Our target is a nucleoside transporter from Enterobacterales.

Here is its sequence: MTSGPAYYNLSAGTFRNTGSSEMKDGIYRVVFESSLPSFGEGIVVISDGKVHGGDIGFVCRGRLARPVMELSISQYDNELPSVLGMEGNYDLVLKYEKTDDDEYYFTGHVKGDESRVITANAVFITGLLPS

And here is the starting nanobody, numbered sequentially along the chain: EVQLVESGGGLVQPGGSLTLSCAASGFNVRFYRMAWYRQAPGKKRELVAAILNVGATTYMDSVKGRFTISRDNAKNSVYLQMNSLRAEDTAVYYCARISLVRPGRTSWGQGTLVTVSS

Predicted complex (target, then binder):
């Protein structure tokens, strides 16, 4: 008499809710730096896992997939330099983590060019209008 | 709670060297711009050196080439190596945590006295 093969129970997906790492919907002030000795500031809006924002020369659109944020950056004023020294359109891959109440730290790079590093700090300013 | 504890100050002769240490607790130094300030008697507190999140450093002109700021994330500490010390470097030296998104929330240590004297 022999026992049958062991089975994994694949039906038990565990979703862990770690509210301390999640960015709530709202409007955020962002201050960012690159591997060049420069920095910039902007505003982003987070709603339902989507990110929209910009500064005086660029817009960003992206998605949160905790702990990663992917951003598409588009230049709309070609007379303003970016923090990364890049012109035109590019994508960022960022990791983020909570550093304090309503504060977050981002680190990452240009997609396809890991030598172009960016970091950022963000703080929650206010919530969104109700739907 | 955020705490910054400076150490390593003391009396040193002109031309000498000293290493200041800043032990941080209650936060990770890797998330913030960290800095050393100093204040001599009767003078305003002034920025001496800063280290950015990306690791870039800045220095006041009078200390460039003599002072080096560094950060050890594993020890959650910041250092100021001071070489070729001069009498005008005499001051209380303060470690600071700078919040770029909340600039009014700079956190300070208690300070460590450096005296450069014969």
């Amino acid at each position: 008499m022999t026992s049958g093969p062991a089975y994994y129970n694949l039906s038990a997906g565990t979703f862990r809710n770690t509210g301390s790492s999640e960015m709530k919907d709202g409007i955020y002030r962002v201050v960012f730096e690159s591997s060049l000795p420069s920095f910039g500031e902007g505003i982003v809006v987070i709603s339902d896992g989507k990110v929209h924002g910009g500064d005086i020369g660029f817009v960003c659109r992206g998605r949160l997939a905790r702990p990663v944020m992917e951003l598409s950056i588009s230049q709309y004023d070609n007379e303003l330099p970016s923090v990364l020294g890049m012109e035109g359109n590019y994508d960022l891959v960022l990791k983020y983590e909570k550093t304090d109440d309503d504060e977050y730290y981002f680190t990452g790079h240009v997609k396809g060019d890991e030598s172009r590093v960016i970091t950022a700090n963000a703080v929650f300013i206010t919530g969104l209008l109700p739907s | 709670e955020v705490q910054l504890v400076e150490s390593g100050g003391g009396l040193v002769q002109p031309g000498g060297s000293l290493t200041l240490s800043c032990a941080a607790s209650g936060f990770n130094v890797r998330f913030y711009r960290m800095a050393w300030y100093r204040q001599a008697p009767g003078k305003k507190r002034e920025l001496v050196a800063a280290i950015l999140n990306v690791g870039a450093t800045t220095y006041m002109d009078s200390v460039k080439g003599r002072f080096t700021i560094s950060r050890d994330n594993a020890k959650n500490s910041v250092y100021l190596q001071m070489n070729s010390l001069r009498a005008e470097d005499t001051a209380v030296y303060y470690c600071a945590r700078i919040s770029l998104v909340r600039p009014g929330r700079t956190s300070w240590g208690q300070g460590t006295l450096v005296t450069v004297s014969s």

All the structures and binding effects we discuss are computed, and none has been measured.

Introducing N53Y into the binder's CDR2 lowers its predicted affinity for the target. The asparagine rests against target Y105 and hydrogen-bonds to target N121. With tyrosine, we get no reliable model of the complex, so we can only infer that the ring is too large or cannot replace that bond. The starting sequence remains the parent, meaning the best design so far, on which the next swap is made.

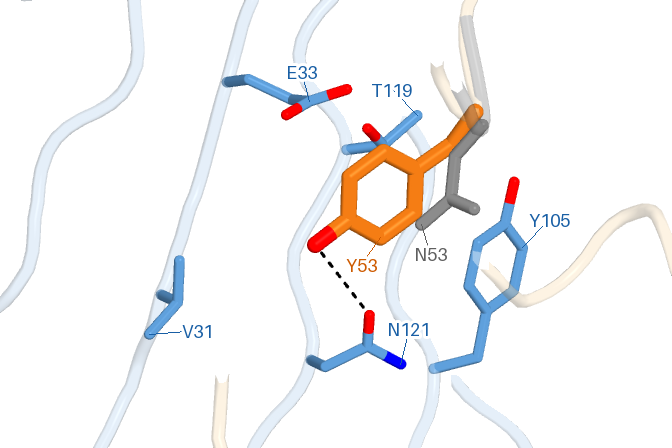
N53Y is shown with the old side chain in gray, the new one in orange, and target V31, E33, Y105, T119 and N121 in blue. Only one of the repeated predictions is pictured each time, with dashes for its possible hydrogen bonds; only those that persist from model to model count as bonds in the text.

If we give the binder L52Y, one position earlier, it is expected to bind about as well as the parent. Leucine lies against target E33. Tyrosine keeps that contact and reaches target F39, while binder A56 settles against target P37. The added contact brings no clear benefit, so we keep the parent.

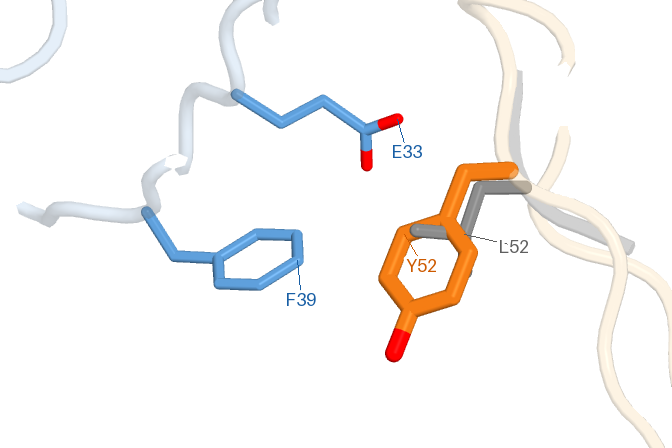
Here is L52Y beside target E33 and F39.

Assuming the binder acquires Y32R in CDR1, the complex is predicted to be less stable. The tyrosine only grazes target T99, D100 and E103. Arginine might seem a natural partner for those acidic residues, yet this design cannot be placed on the target with confidence. Such light contacts don't explain the loss, and the tyrosine stays.

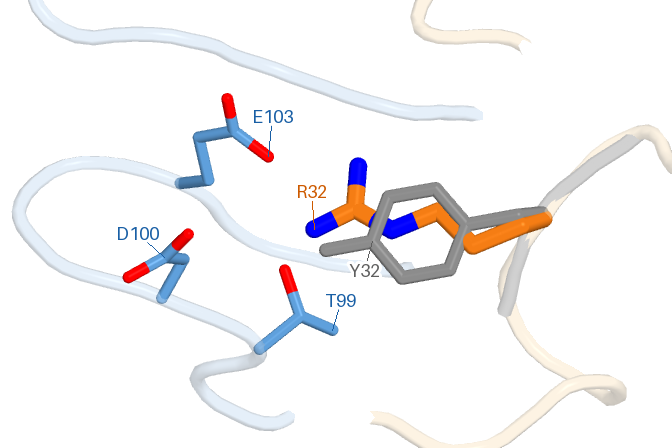
The Y32R design is laid onto the parent's pose, near target T99, D100 and E103.

Our calculations indicate that V101Y, in CDR3, strongly disfavors complex formation. The valine nestles among target V31, N121, A122 and V123, with its backbone hydrogen-bonded to target R29. The tyrosine design has no dependable pose. Presumably this patch of the target's strands fits a compact hydrophobic group and lacks room for a large ring. We keep valine.

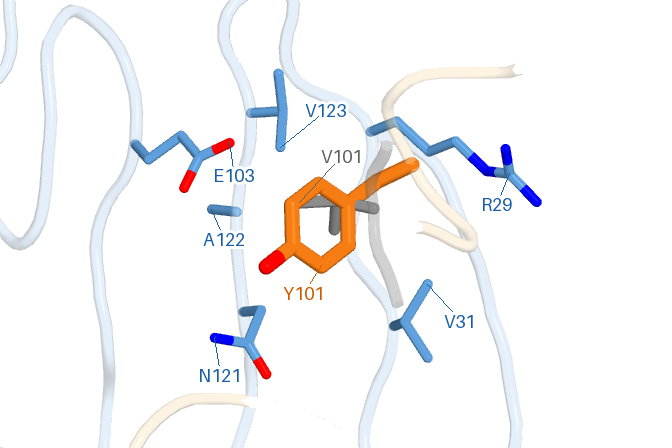
V101Y appears among target R29, V31, E103, N121, A122 and V123.

Putting S99Y into CDR3 leaves the predicted affinity essentially unchanged. Serine hardly reaches target E103, whereas tyrosine lies against it and forms a hydrogen bond. Binder L100 also picks up target F39, but binder R102 loses its hydrogen bond to the backbone of target D101. The gains and the loss may cancel, and the swap is not carried forward.

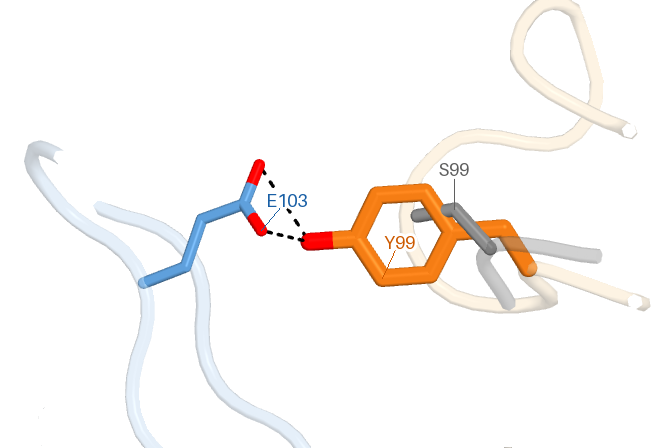
This view shows S99Y with target E103.

If the binder is given R102N, also in CDR3, we predict it will bind worse. Arginine forms a salt bridge with target E103, hydrogen-bonds to the backbone of target D101, and leans on target E103 and V123. The asparagine design yields no trustworthy structure. A short, neutral side chain probably lacks both the reach and the charge for this acidic patch, so arginine stays.

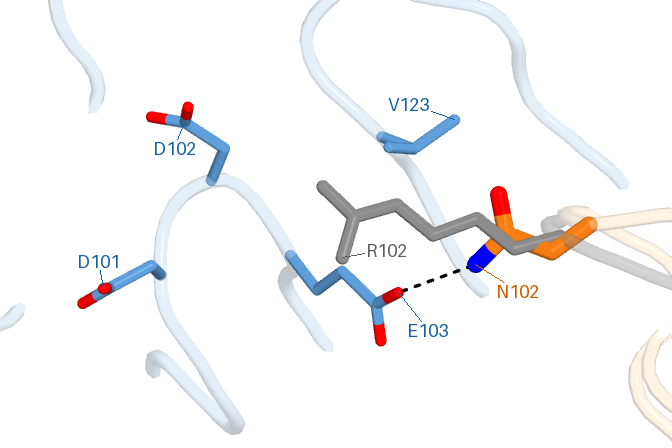
R102N is drawn with target D101, D102, E103 and V123.

Assuming the binder takes on L52N in CDR2, the modelled complex becomes more stable. Asparagine still sits against target E33, as leucine does, and adds a hydrogen bond to the backbone of target S34, although binder V101 loses touch with target A122. The two side chains are similar in size, so the benefit plausibly comes from offering an amide to the backbone of a target loop. This design becomes the parent.

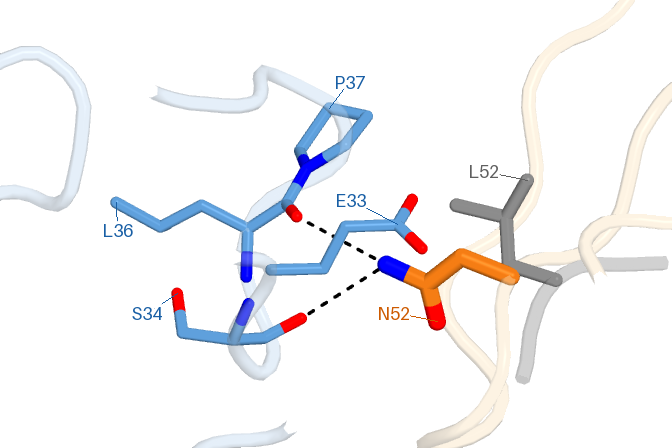
Here we see L52N with target E33, S34, L36 and P37.

The calculations indicate that F31H, in CDR1, favors complex formation. Phenylalanine lies across target E97, T99 and Y105, and its backbone hydrogen-bonds to target N121. Histidine preserves all of this and adds a hydrogen bond to target E97. It seems to suit this partly polar surface by remaining a flat ring while giving the carboxylate a partner. The parent now carries L52N and F31H.

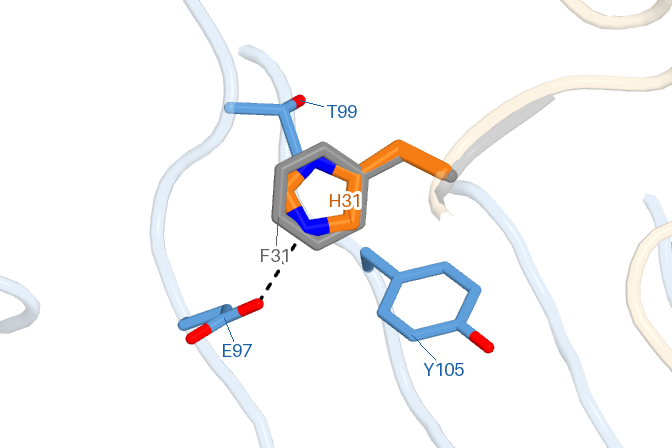
F31H is shown against target E97, T99 and Y105.

Introducing L100Q into CDR3 decreases the computed affinity. Leucine contacts target V31 and F39. Glutamine keeps V31 and the backbone hydrogen bond to target R29, but trades F39 for a hydrogen bond to target E33. Elsewhere, binder V101 gains contact with target E103, and binder N52 loses its bond to target S34. The new polar contact apparently doesn't repay those losses, so we retain leucine.

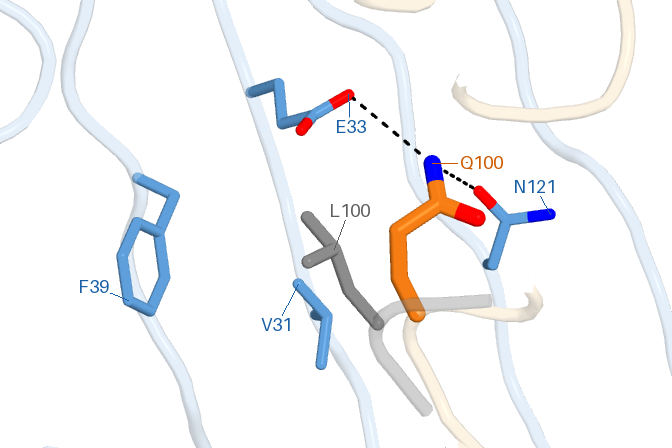
L100Q appears with target V31, E33, F39 and N121.

If the binder receives N52H, it is expected to bind the target less well. In the current parent, this asparagine hydrogen-bonds to the backbone of target S34 and L36. Histidine still touches target E33 and bonds to it instead, as does the backbone of binder N53. Meanwhile binder V54 loses target S35, and binder L100 loses target F39. Holding the target's loop seems to be worth more than these bonds to E33, and the parent stands.

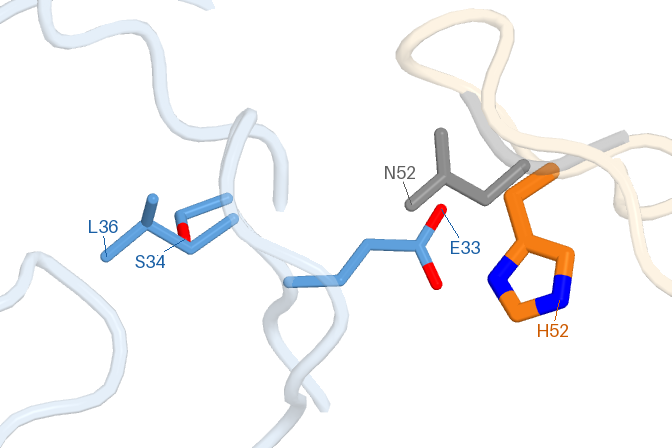
This close-up shows N52H beside target E33, S34 and L36.

Suppose the binder acquires R30V in CDR1: the predicted complex is then less stable. Arginine makes a salt bridge with target E97, while valine merely brushes target Y105. Losing the charge pair is the likeliest cause, since a short hydrocarbon cannot replace it. We keep arginine.

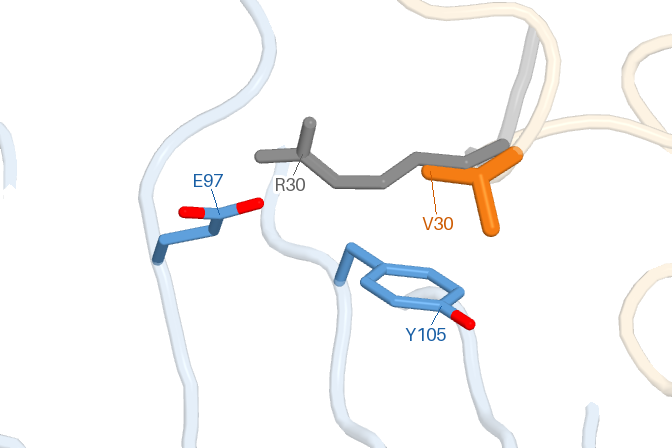
R30V is drawn with target E97 and Y105.

By our calculations, L100G strongly disfavors complex formation. Glycine retains the backbone hydrogen bond to target R29, but has no side chain to cover target V31 and F39. That suggests the hydrophobic packing matters a great deal, though glycine may also make CDR3 floppier and costlier to order. The parent is unchanged.

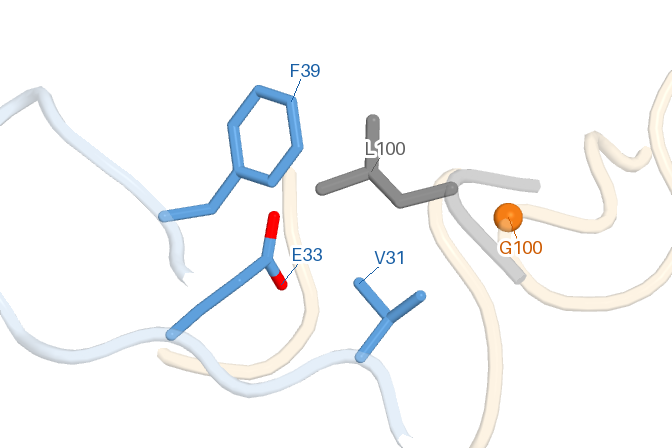
Here is L100G with target V31, E33 and F39.

Bringing N53T into CDR2 increases the predicted affinity. In this parent, asparagine rests on target Y105 and T119 and hydrogen-bonds to target N121. Threonine keeps the packing, gives up that bond, and hydrogen-bonds to target E33 and T119, with its backbone also engaging E33. Binder L100 gains contact with target E33 too. A small hydroxyl-bearing side chain appears to fit these polar strand residues better than the amide or the bulky tyrosine we saw earlier. N53T joins L52N and F31H in the parent.

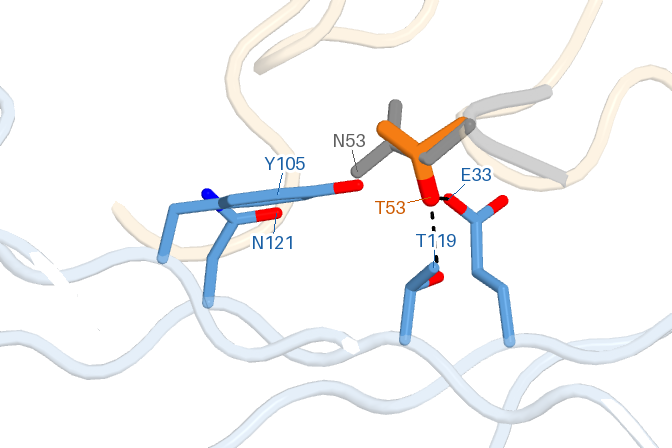
N53T is shown among target E33, Y105, T119 and N121.

If we give this parent L100H, we expect it to bind worse. Histidine still touches target V31 and F39, but loses leucine's contact with target E33 and the backbone hydrogen bond to target R29. Taken with glutamine and glycine, this suggests that the site prefers an aliphatic side chain that fills the space while leaving the backbone in position. Leucine stays.

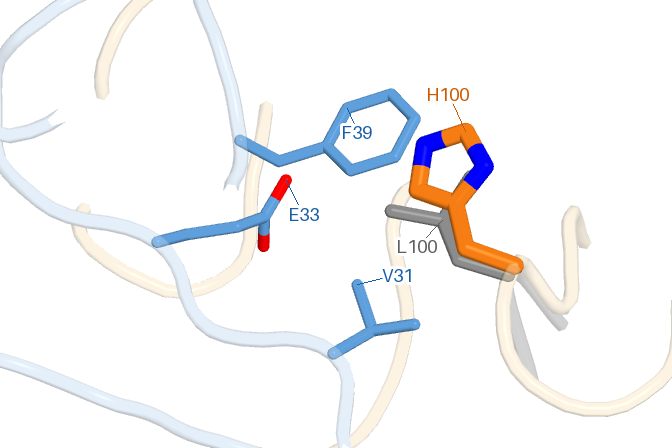
This view places L100H beside target V31, E33 and F39.

Assuming the binder picks up N52T, the complex is computed to be less stable. Threonine stays against target E33 but lacks asparagine's bond to the backbone of target S34. Its neighbors suffer as well: binder T53 loses its backbone bond to target E33, binder V54 loses target V117, and binder A56 loses target S35. The hydroxyl may fall short of the loop, leaving CDR2 less well seated. We keep asparagine.

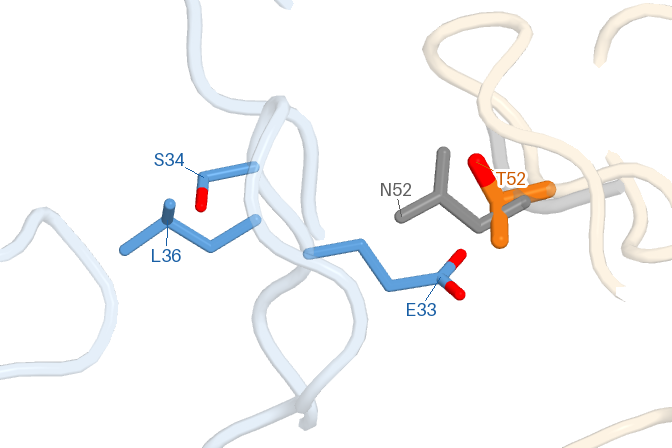
N52T appears with target E33, S34 and L36.

Our calculations suggest that N52S disfavors complex formation. Serine makes only glancing contact with target E33 and no bond to target S34. Again binder T53 loses its backbone bond to target E33, and binder V54 loses target V117. Being small and polar is apparently not enough here, so the parent stands.

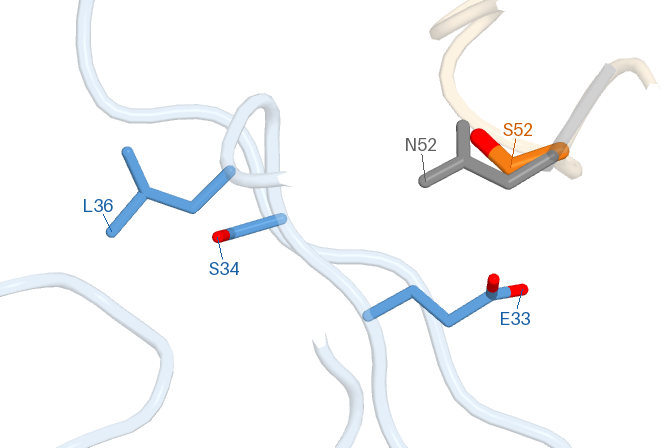
Here we see N52S near target E33, S34 and L36.

Introducing H31F, which restores the starting residue in CDR1, decreases the predicted affinity. Phenylalanine lies on target E97, T99 and Y105 and keeps the backbone bond to target N121, but its ring cannot hydrogen-bond to E97. Binder Y32 also loses a hydrogen bond to target E103. This agrees with the earlier comparison in pointing to a preference for the polar ring, and histidine stays.

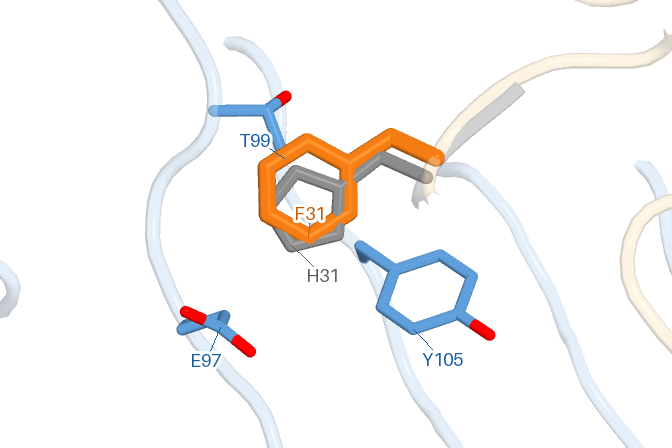
H31F is drawn against target E97, T99 and Y105.

The best design overall therefore carries F31H, L52N and N53T. It is predicted to bind far better than the starting nanobody, and its interface is modelled with confidence.

Here is its sequence: EVQLVESGGGLVQPGGSLTLSCAASGFNVRHYRMAWYRQAPGKKRELVAAINTVGATTYMDSVKGRFTISRDNAKNSVYLQMNSLRAEDTAVYYCARISLVRPGRTSWGQGTLVTVSS

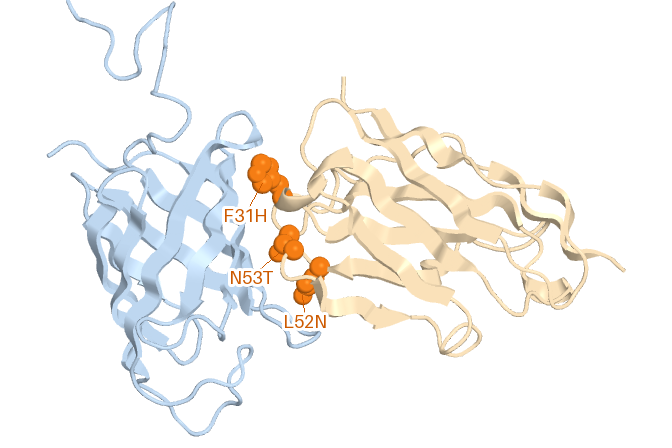
The whole final complex has the target in pale blue and the binder in pale orange, with the side chains that differ from the start as orange spheres.

So what does this target want from a binder? In CDR1, the predictions favor partners for target E97: a positively charged arginine at binder position 30, and at 31 a histidine, whose ring can hydrogen-bond while lying on target T99 and Y105. Tyrosine, which meets target E103, is preferred to arginine at 32. Binder R33 forms a salt bridge with target E33, though no swap tests it.

In CDR2, they favor compact polar side chains of a particular shape. Asparagine at 52 reaches the backbone of target S34, which leucine, tyrosine, histidine, threonine and serine do not. Threonine at 53 links target E33 and T119.

In CDR3, they favor aliphatic side chains, leucine at 100 and valine at 101, which together cover target V31, F39 and V123 while their backbones hold target R29. Position 102 is best served by a long, positive side chain facing target E103.

The predictions argue most strongly against stripping the side chain from binder position 100 or putting a bulky ring at 101. They also discourage polar replacements at 100, tyrosine at 53, and giving up the arginines at 30 and 102. An added hydrogen bond is no guarantee of improvement: the predictions tend to reward it when the surrounding packing and backbone bonds largely survive.